# Side-chain substitutions in a minibinder for 3-dehydroquinate dehydratase

The target was 3-dehydroquinate dehydratase from Listeria monocytogenes serotype 4b: MNKVVVKNVTFGEGAPKICVPMVGKTVAALKEEAEMLQTIDLDVVEWRVDFFEDVKDLAKVEAALDEIRTILPETPILFTFRSAKEGGELAVSDEFYFELNETLAGTGKIDLVDVELFNEEADVLRLIETAHKNNVKVVMSNHDFDKTPAKEEIVSRLTRMEALGADLPKIAVMPKSAGDVLTLLDATNTVSEKANQPIITMSMAGTGVISRLAGEVFGSAMTFGAAKKASAPGQIDVNELRHVLDLLHKQF

The starting design was an 89-residue minibinder: MTPLEQYQAAFAQWRAKVGEATGKGSLTKEEFVAIFKYFKAMAKTHRENKDPAIDALDEQFRAEVEEYLAEYGGNKALRELFESILGQM

A model of the two together, with the target as the first chain:
Amino acid sequence: MNKVVVKNVTFGEGAPKICVPMVGKTVAALKEEAEMLQTIDLDVVEWRVDFFEDVKDLAKVEAALDEIRTILPETPILFTFRSAKEGGELAVSDEFYFELNETLAGTGKIDLVDVELFNEEADVLRLIETAHKNNVKVVMSNHDFDKTPAKEEIVSRLTRMEALGADLPKIAVMPKSAGDVLTLLDATNTVSEKANQPIITMSMAGTGVISRLAGEVFGSAMTFGAAKKASAPGQIDVNELRHVLDLLHKQF
Amino acid sequence: MTPLEQYQAAFAQWRAKVGEATGKGSLTKEEFVAIFKYFKAMAKTHRENKDPAIDALDEQFRAEVEEYLAEYGGNKALRELFESILGQM
């Protein structure tokens, strides 16, 4: 299995890496979030830029990134515009989605970029090429907020993401039962035993919480924590998440 | 540097910064962040390396944080620093 290295973080080795999202609507809010994250034992910061009120102004996005990077100079930054079709905050055209991501990957000031699988293949491939030319890793993602697909479909999507050039294939699915959580975990293990790249998987909501904890066992290389009190089912306080991941890691 | 040397270096920097803050009885935001950076480096090195010598240093580090909290916990800023570190160990 290939390892993916970003700054001082190695995906695919040891415990799952802890990612914490920032969702600030303004530069001031993003700076406040970034400053709080300076005192959190985390591995990756995700900027959910779809929450940013000025996201359609690329110059303002770049300026906000400069502010974030000044506060977090050594922390890997995952740049994520989550499209509205996959649960994001703002609907934009496909053209803008790719323009935004290609522009920010082209700056060399982010470490990872999120690329959604369900887009025109030529556009996905062009973004990957831009990212890799600028030493930016690609998290290729897919989200199902309505259900958990069959195991074979989950495996197929993750396999396709790798085949397209993703550094870190990622899927998040909604369970309706504990059986759905088992399906996600089974798919994770199946892919992790055969894939060349580390993968990122989760079963959402409170029902899916074990999938956010057990990644070292089943083969998920990253998981997500909350820096503030968790306000939704399935969100885990980052400090508690670190403790559980460390407890499990000690058993290896 | 070896992982043991990395841990030792971060611990030395941590002690120096904490000593400055406790000596003057105050802590700026910049000092808080710097102290926490050294703690995170130690935590990462310990997590990533199975080494009895690092384990021993990490136990010593925990004991020193607990001692500082006991002595300086009446000061709000210092209490918050040491409680935050202990909560993340």
């Amino acid at each position: 299995m290939n390892k993916v290295v970003v700054k001082n973080v190695t995906f695919g080795e040891g415990a799952p890496k802890i990612c914490v999202p920032m969702v600030g609507k303004t530069v001031a809010a993003l700076k406040e979030e970034a400053e709080m994250l300076q005192t959190i034992d985390l591995d990756v910061v995700e900027w959910r830029v779809d929450f940013f009120e000025d996201v359609k102004d690329l110059a303002k996005v770049e300026a906000a990134l400069d502010e974030i990077r000044t506060i977090l100079p050594e922390t890997p930054i995952l740049f994520t515009f989550r499209s509205a079709k996959e649960g994001g905050e703002l609907a934009v055209s496909d053209e803008f989605y790719f323009e935004l991501n290609e522009t920010l990957a082209g700056t060399g000031k982010i470490d990872l970029v999120d690329v959604e699988l369900f887009n025109e293949e030529a556009d996905v491939l062009r973004l990957i090429e831009t990212a890799h030319k600028n030493n930016v890793k690609v998290v290729m993602s897919n989200h199902d907020f309505d259900k958990t697909p069959a195991k074979e479909e989950i495996v197929s999507r993750l396999t396709r993401m790798e085949a397209l050039g993703a550094d870190l294939p990622k899927i998040a699915v909604m369970p309706k039962s504990a059986g759905d959580v088992l399906t996600l975990l089974d798919a994770t293990n199946t892919v992790s035993e055969k894939a060349n790249q580390p993968i990122i998987t989760m079963s959402m909501a409170g029902t899916g919480v074990i999938s956010r904890l057990a990644g070292e066992v089943f083969g998920s290389a990253m998981t997500f924590g909350a820096a503030k009190k968790a306000s939704a089912p399935g969100q885990i306080d980052v400090n508690e998440l670190r403790h559980v991941l460390d407890l499990l890691h000690k058993q290896f | 540097m070896t992982p043991l040397e990395q841990y030792q270096a971060a611990f030395a920097q941590w002690r120096a910064k904490v000593g400055e803050a406790t000596g003057k009885g105050s802590l700026t935001k910049e000092e808080f962040v710097a102290i926490f950076k050294y703690f995170k480096a130690m935590a990462k090195t310990h997590r990533e390396n199975k080494d009895p010598a690092i384990d021993a240093l990490d136990e010593q580090f925990r004991a020193e944080v607990e001692e500082y909290l006991a002595e300086y916990g009446g000061n709000k800023a210092l209490r918050e620093l040491f409680e935050s570190i202990l909560g993340q160990m």

The site comprised the target's helix and loop from Glu35 to Asp41, its C-terminal stretch from Asn239 to Phe252, and its loop residues Asn8 and Glu74. The binder met this surface mainly with helix 2, joined by the following loop and by Gln88 in helix 4. All structures and binding outcomes here were computed predictions, not laboratory measurements. Each design was made from, and compared with, the best one so far, called the template.

## Helix 3 and the polar contacts

The first design combined D58L and A63S, and it ranked lower than the start. Neither Asp58 nor Ala63, both in binder helix 3, had made steady contact with the target, yet the variant could not be placed with confidence. The contacts did not explain this loss.

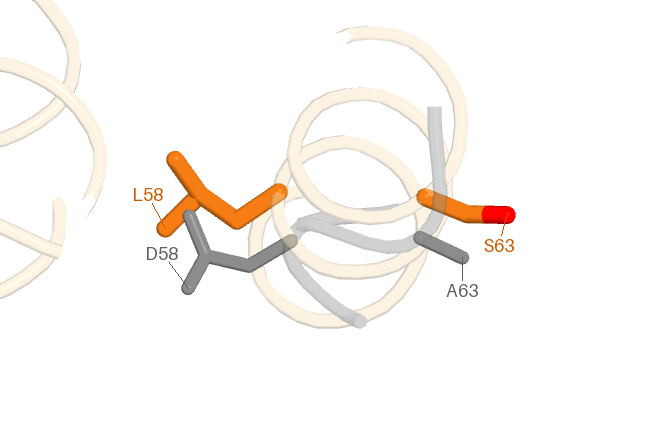
D58L and A63S, with old side chains in gray and new ones in orange; target residues, blue in other close-ups, are too distant to appear. In every panel, a dashed line is a polar contact in that particular model; only those that persist from model to model count as bonds in the text.

With K44N and S84N, predicted binding was weaker. Lys44 in binder helix 2 had rested against target Asn8 and hydrogen-bonded to its backbone, whereas Ser84 in helix 4 only grazed target Thr39. No reliable complex emerged. Asparagine may have been too short to replace the lysine, although the substitutions were not tested separately.

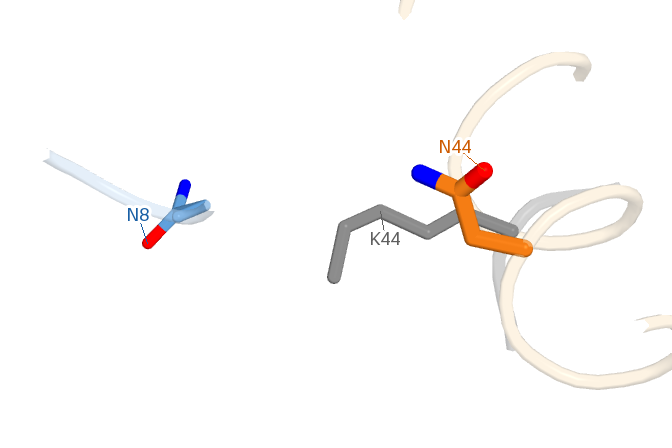
K44N beside target Asn8.

Pairing K44E with Q88F made the design far less likely to bind, by the model, and left its position uncertain. Binder Gln88 had hydrogen-bonded to the backbone of target Thr39 and Asp41 while lying against target Asn239. Neither glutamate nor phenylalanine normally donates side-chain hydrogen bonds, so links to the target backbone were probably lost at both positions.

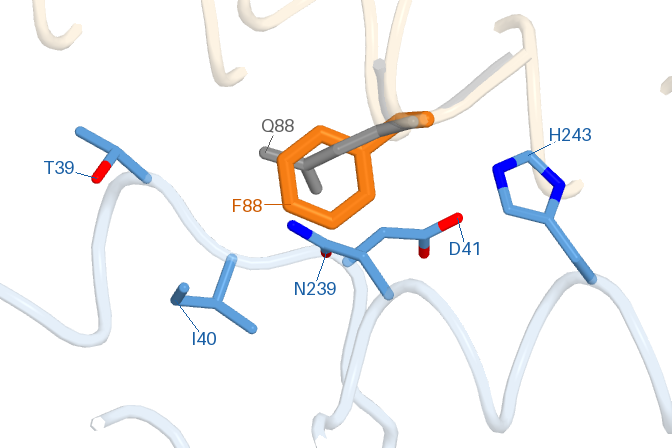
Q88F, laid onto the template's pose, among target Thr39, Ile40, Asp41, Asn239 and His243.

The design carrying R47Y and G87S ranked far lower. Arg47 in binder helix 2 had formed salt bridges with target Asp41 and Asp246, despite lying against the like-charged target Arg242. Gly87 in binder helix 4 had merely brushed target Asn239 and His243. The variant had no dependable placement, and loss of the positive charge between the acids seemed the likelier cause.

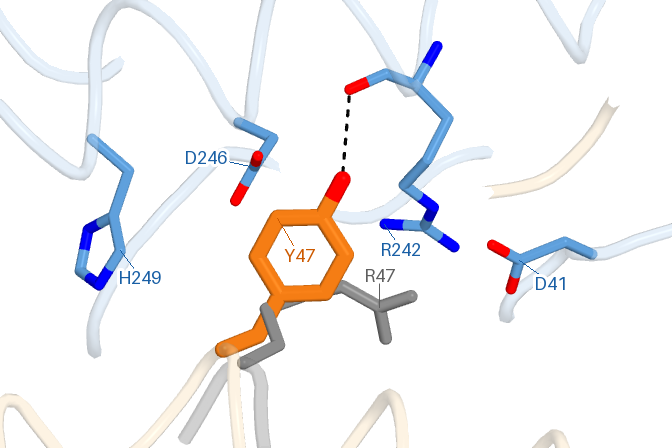
R47Y with target Asp41, Arg242, Asp246 and His249.

## The middle of helix 2

F36D together with S84N gave much weaker predicted binding. Binder Phe36 had covered target Thr39 and Ile40, and the variant found no convincing fit. A short, charged aspartate is costly to shield from water and would plausibly suit that spot poorly, though S84N may have contributed.

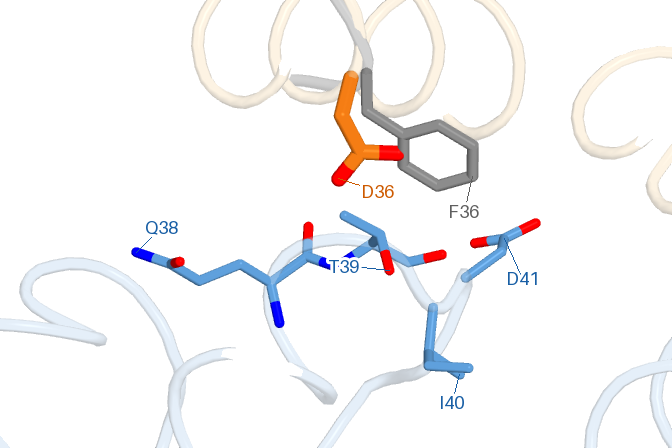
F36D, laid onto the template's pose, facing target Gln38 through Asp41.

F36R, made alone, was expected to hurt binding. The model could no longer settle the binder on the site. Arginine has ample length, which suggested that its charge or flexibility made it a poor replacement for the ring against target Thr39 and Ile40.

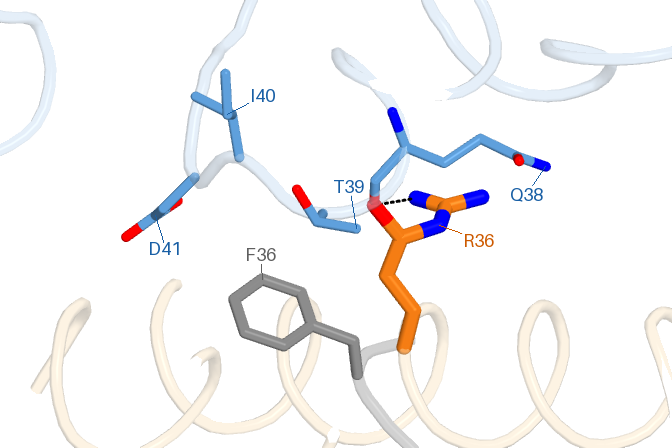
F36R near target Gln38, Thr39, Ile40 and Asp41.

F39W, also made alone, gave much stronger predicted binding. Binder Phe39 had lacked a steady partner on the target, but the larger Trp39 reached target Asp41 and lay against it. The neighboring binder Lys40 also gained a hydrogen bond to the backbone of target Ile40. The indole probably filled spare room and helped seat the lysine against the target loop. This design became the template.

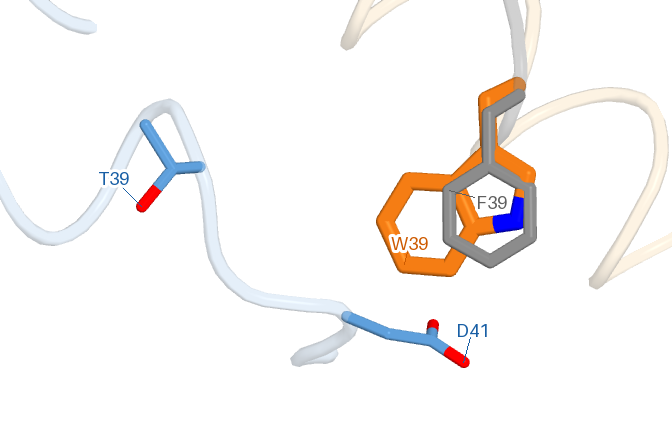
F39W beside target Thr39 and Asp41.

## The basic side chains of helix 2 and its loop

Combining K29H and R47Y produced a design that ranked far lower. Binder Lys29 had formed a salt bridge with target Glu35. Binder Arg47 had bridged target Asp41 and Asp246, with a backbone hydrogen bond to target His249 as well. The new geometry was uncertain, but both substitutions removed a full positive charge facing an acid, a plausible reason for the drop.

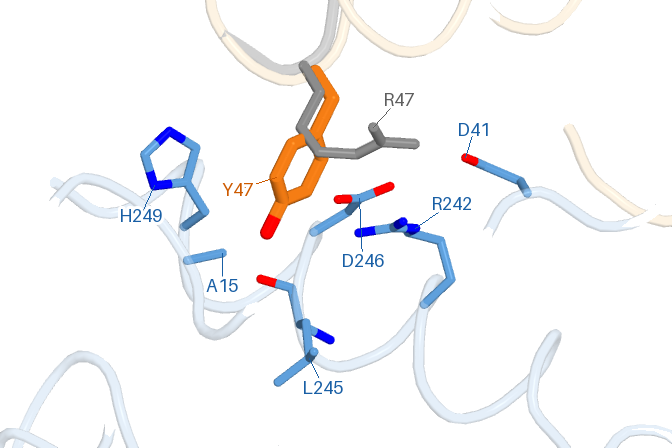
R47Y, laid onto the template's pose, with target neighbors including Asp41, Arg242, Asp246 and His249.

K29N with K40W was far less likely to bind, by the model. Binder Lys40 had hydrogen-bonded to the backbone of target Gln38 and Ile40 while lying along target Asp41. No trustworthy arrangement was found for the variant. A rigid indole was unlikely to reproduce those bonds, and asparagine could not keep the salt bridge to target Glu35.

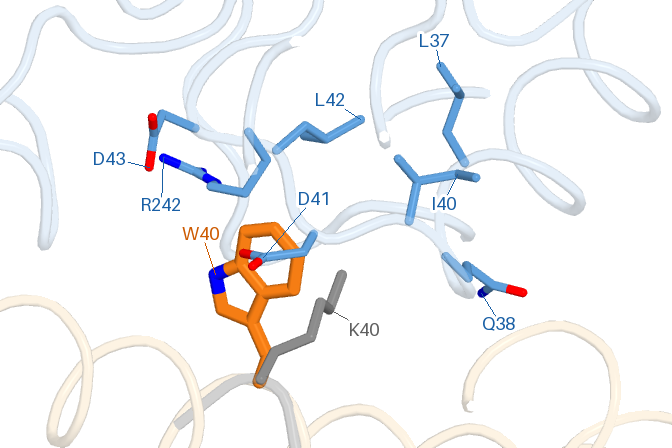
K40W, laid onto the template's pose, with target neighbors including Gln38, Ile40, Asp41 and Arg242.

The single substitution K40L also weakened predicted binding greatly. Leucine kept a hydrocarbon chain but lacked the amino group, and the binder lost its well-defined position. This suggested that binder Lys40 mattered for its charged tip, which could donate hydrogen bonds to the target's backbone carbonyls.

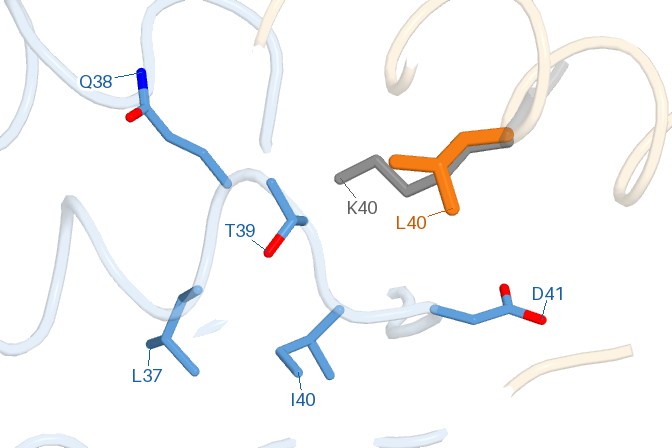
K40L facing target Leu37 through Asp41.

When R47K was joined with K50E, the design ranked far lower. Lys50, in the binder loop, had hydrogen-bonded to the backbone of target Phe252, and the variant's placement was unresolved. Lysine kept the charge at binder position 47 but may have failed to span target Asp41 and Asp246 as arginine's broad guanidinium group had. Charge reversal at position 50 could equally have been responsible.

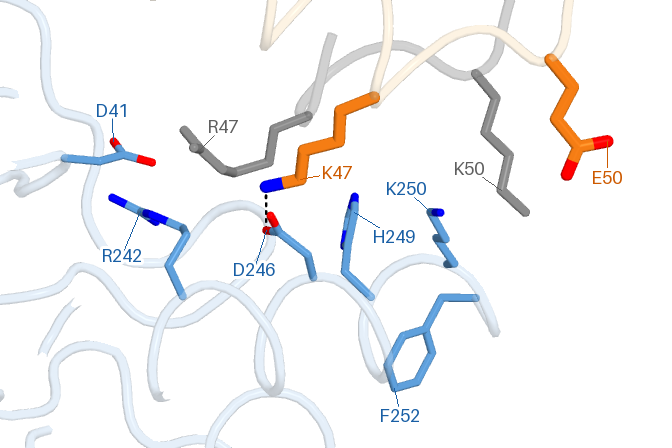
R47K and K50E with target Asp41, Arg242, Asp246, His249, Lys250 and Phe252.

## Around target Thr39 and away from the site

F36M and E67A together strengthened predicted binding. Binder Met36 lay against target Thr39, as phenylalanine had, and binder Val33 regained a contact with target Gln38 seen in the starting design. Position 67 in binder helix 3 had no lasting target contact before or after. Flexible methionine may have let helix 2 settle more comfortably, but neither substitution could be credited alone. Both entered the template.

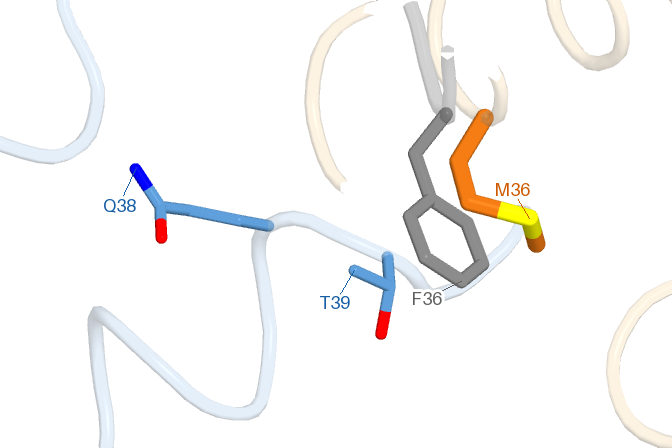
F36M beside target Gln38 and Thr39.

E20A left predicted binding essentially unchanged. Neither glutamate nor alanine at this position in binder helix 1 engaged the target steadily, consistent with the neutral result. The template kept Glu20.

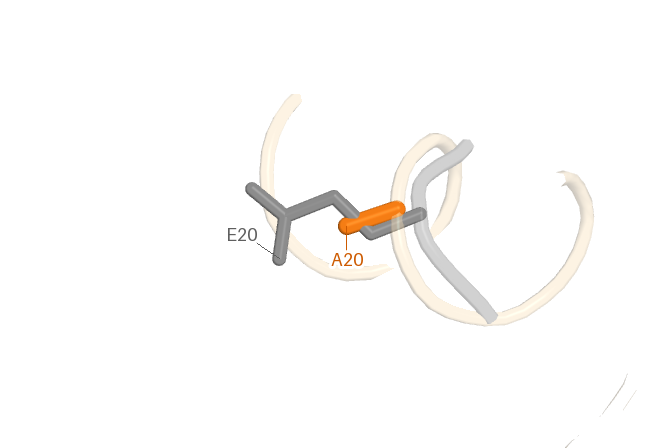
E20A, with no target residue near enough to be drawn.

Q88N ranked lower than the template. Binder Asn88 still touched target Asn239, but the hydrogen bonds to the backbone of target Thr39 and Asp41 were gone. Asparagine carries the same amide as glutamine on a chain one methylene shorter, so the loss was most simply explained by insufficient reach.

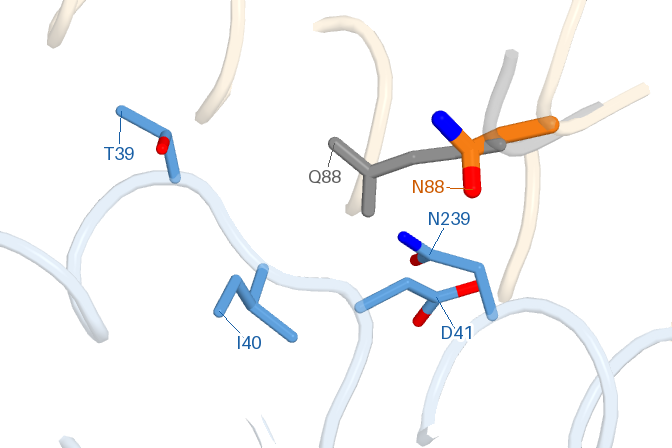
Q88N with target Thr39, Ile40, Asp41 and Asn239.

With M36H and F61L, the design was more likely to bind, by the model. Binder His36 kept the contact with target Thr39, while position 61 in binder helix 3 had no steady target partner in either form. A compact, polar ring may have suited threonine's mix of methyl and hydroxyl groups, or Leu61 may have adjusted the binder's own packing. The contacts did not distinguish these possibilities, and both substitutions were carried into the template.

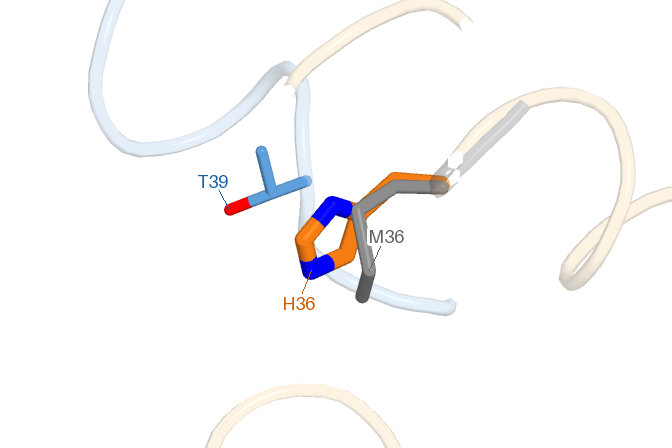
M36H against target Thr39.

H36T combined with Q88Y was expected to hurt binding severely. The model gave no firm position for this variant. Threonine offered less surface than histidine to cover target Thr39, and bulky tyrosine probably could not make glutamine's bonds to the backbone of target Thr39 and Asp41.

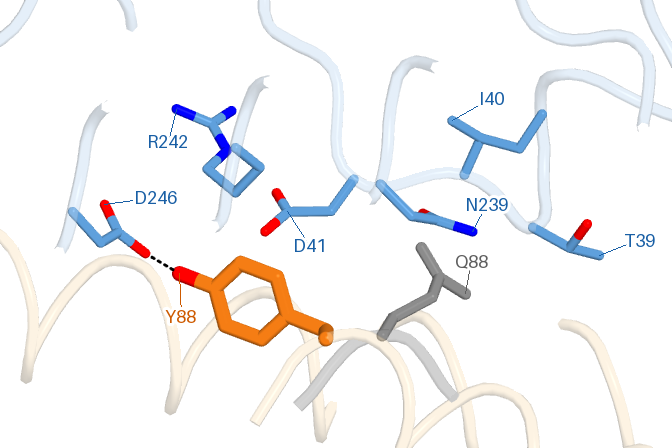
Q88Y among target Thr39, Ile40, Asp41, Asn239, Arg242 and Asp246.

For H36S alone, predicted binding was much weaker. Binder Ser36 still touched target Thr39, so the contact partner did not account for the difference. The small serine presumably covered the threonine less fully than the histidine ring had.

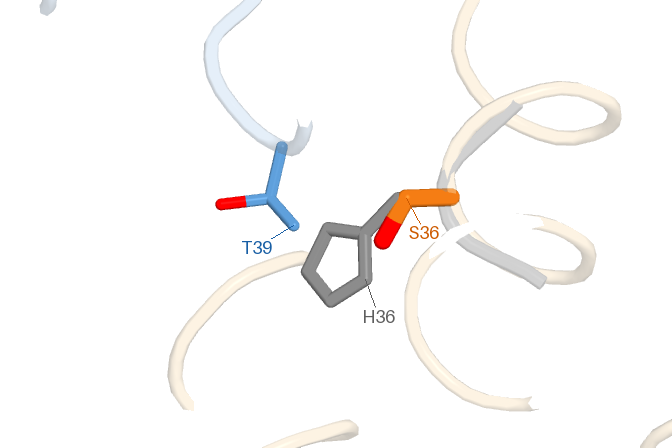
H36S against target Thr39.

## The whole interface

The best design carried F36H, F39W, F61L and E67A relative to the start. It ranked far higher than the starting design, and its interface was predicted with confidence.

Its sequence was: MTPLEQYQAAFAQWRAKVGEATGKGSLTKEEFVAIHKYWKAMAKTHRENKDPAIDALDEQLRAEVEAYLAEYGGNKALRELFESILGQM

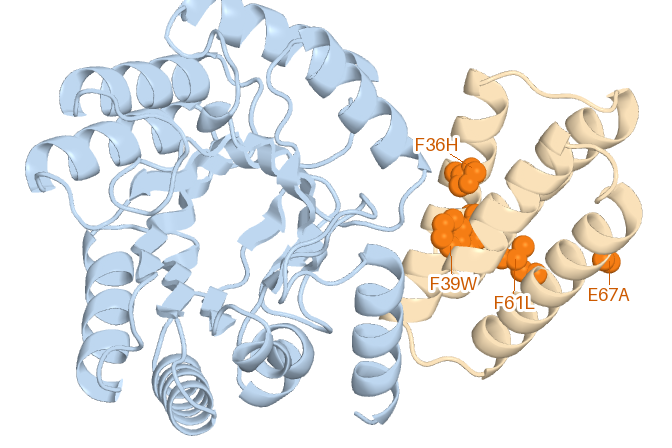
The final complex, with the target in pale blue, the binder in pale orange and the side chains that differ from the start as orange spheres.

The predictions favored a binder that closely surrounded the target segment from Gln38 to Asp41. Single substitutions supported tryptophan at binder position 39 to reach target Asp41, and lysine at 40 and glutamine at 88 to hydrogen-bond to the target backbone. At binder position 36, they favored a fairly large, mostly uncharged side chain over target Thr39. Phenylalanine served, and methionine and histidine appeared in successively higher-ranked designs, each alongside a second substitution.

Around this center, the predictions favored keeping the binder's positive charges: Lys29 facing target Glu35, Arg47 between target Asp41 and Asp246, and Lys44 and Lys50 at the backbone of target Asn8 and Phe252, respectively. That evidence came only from paired substitutions. Binder Phe32, Val33 and Lys37 contacted target Thr39, Gln38 and Glu74, respectively, but were never varied. The changes to avoid in the binder, by the model, were small or charged residues at 36, hydrophobic replacements at 40, shorter or aromatic side chains at 88, and removal of the basic groups that faced the target's acids.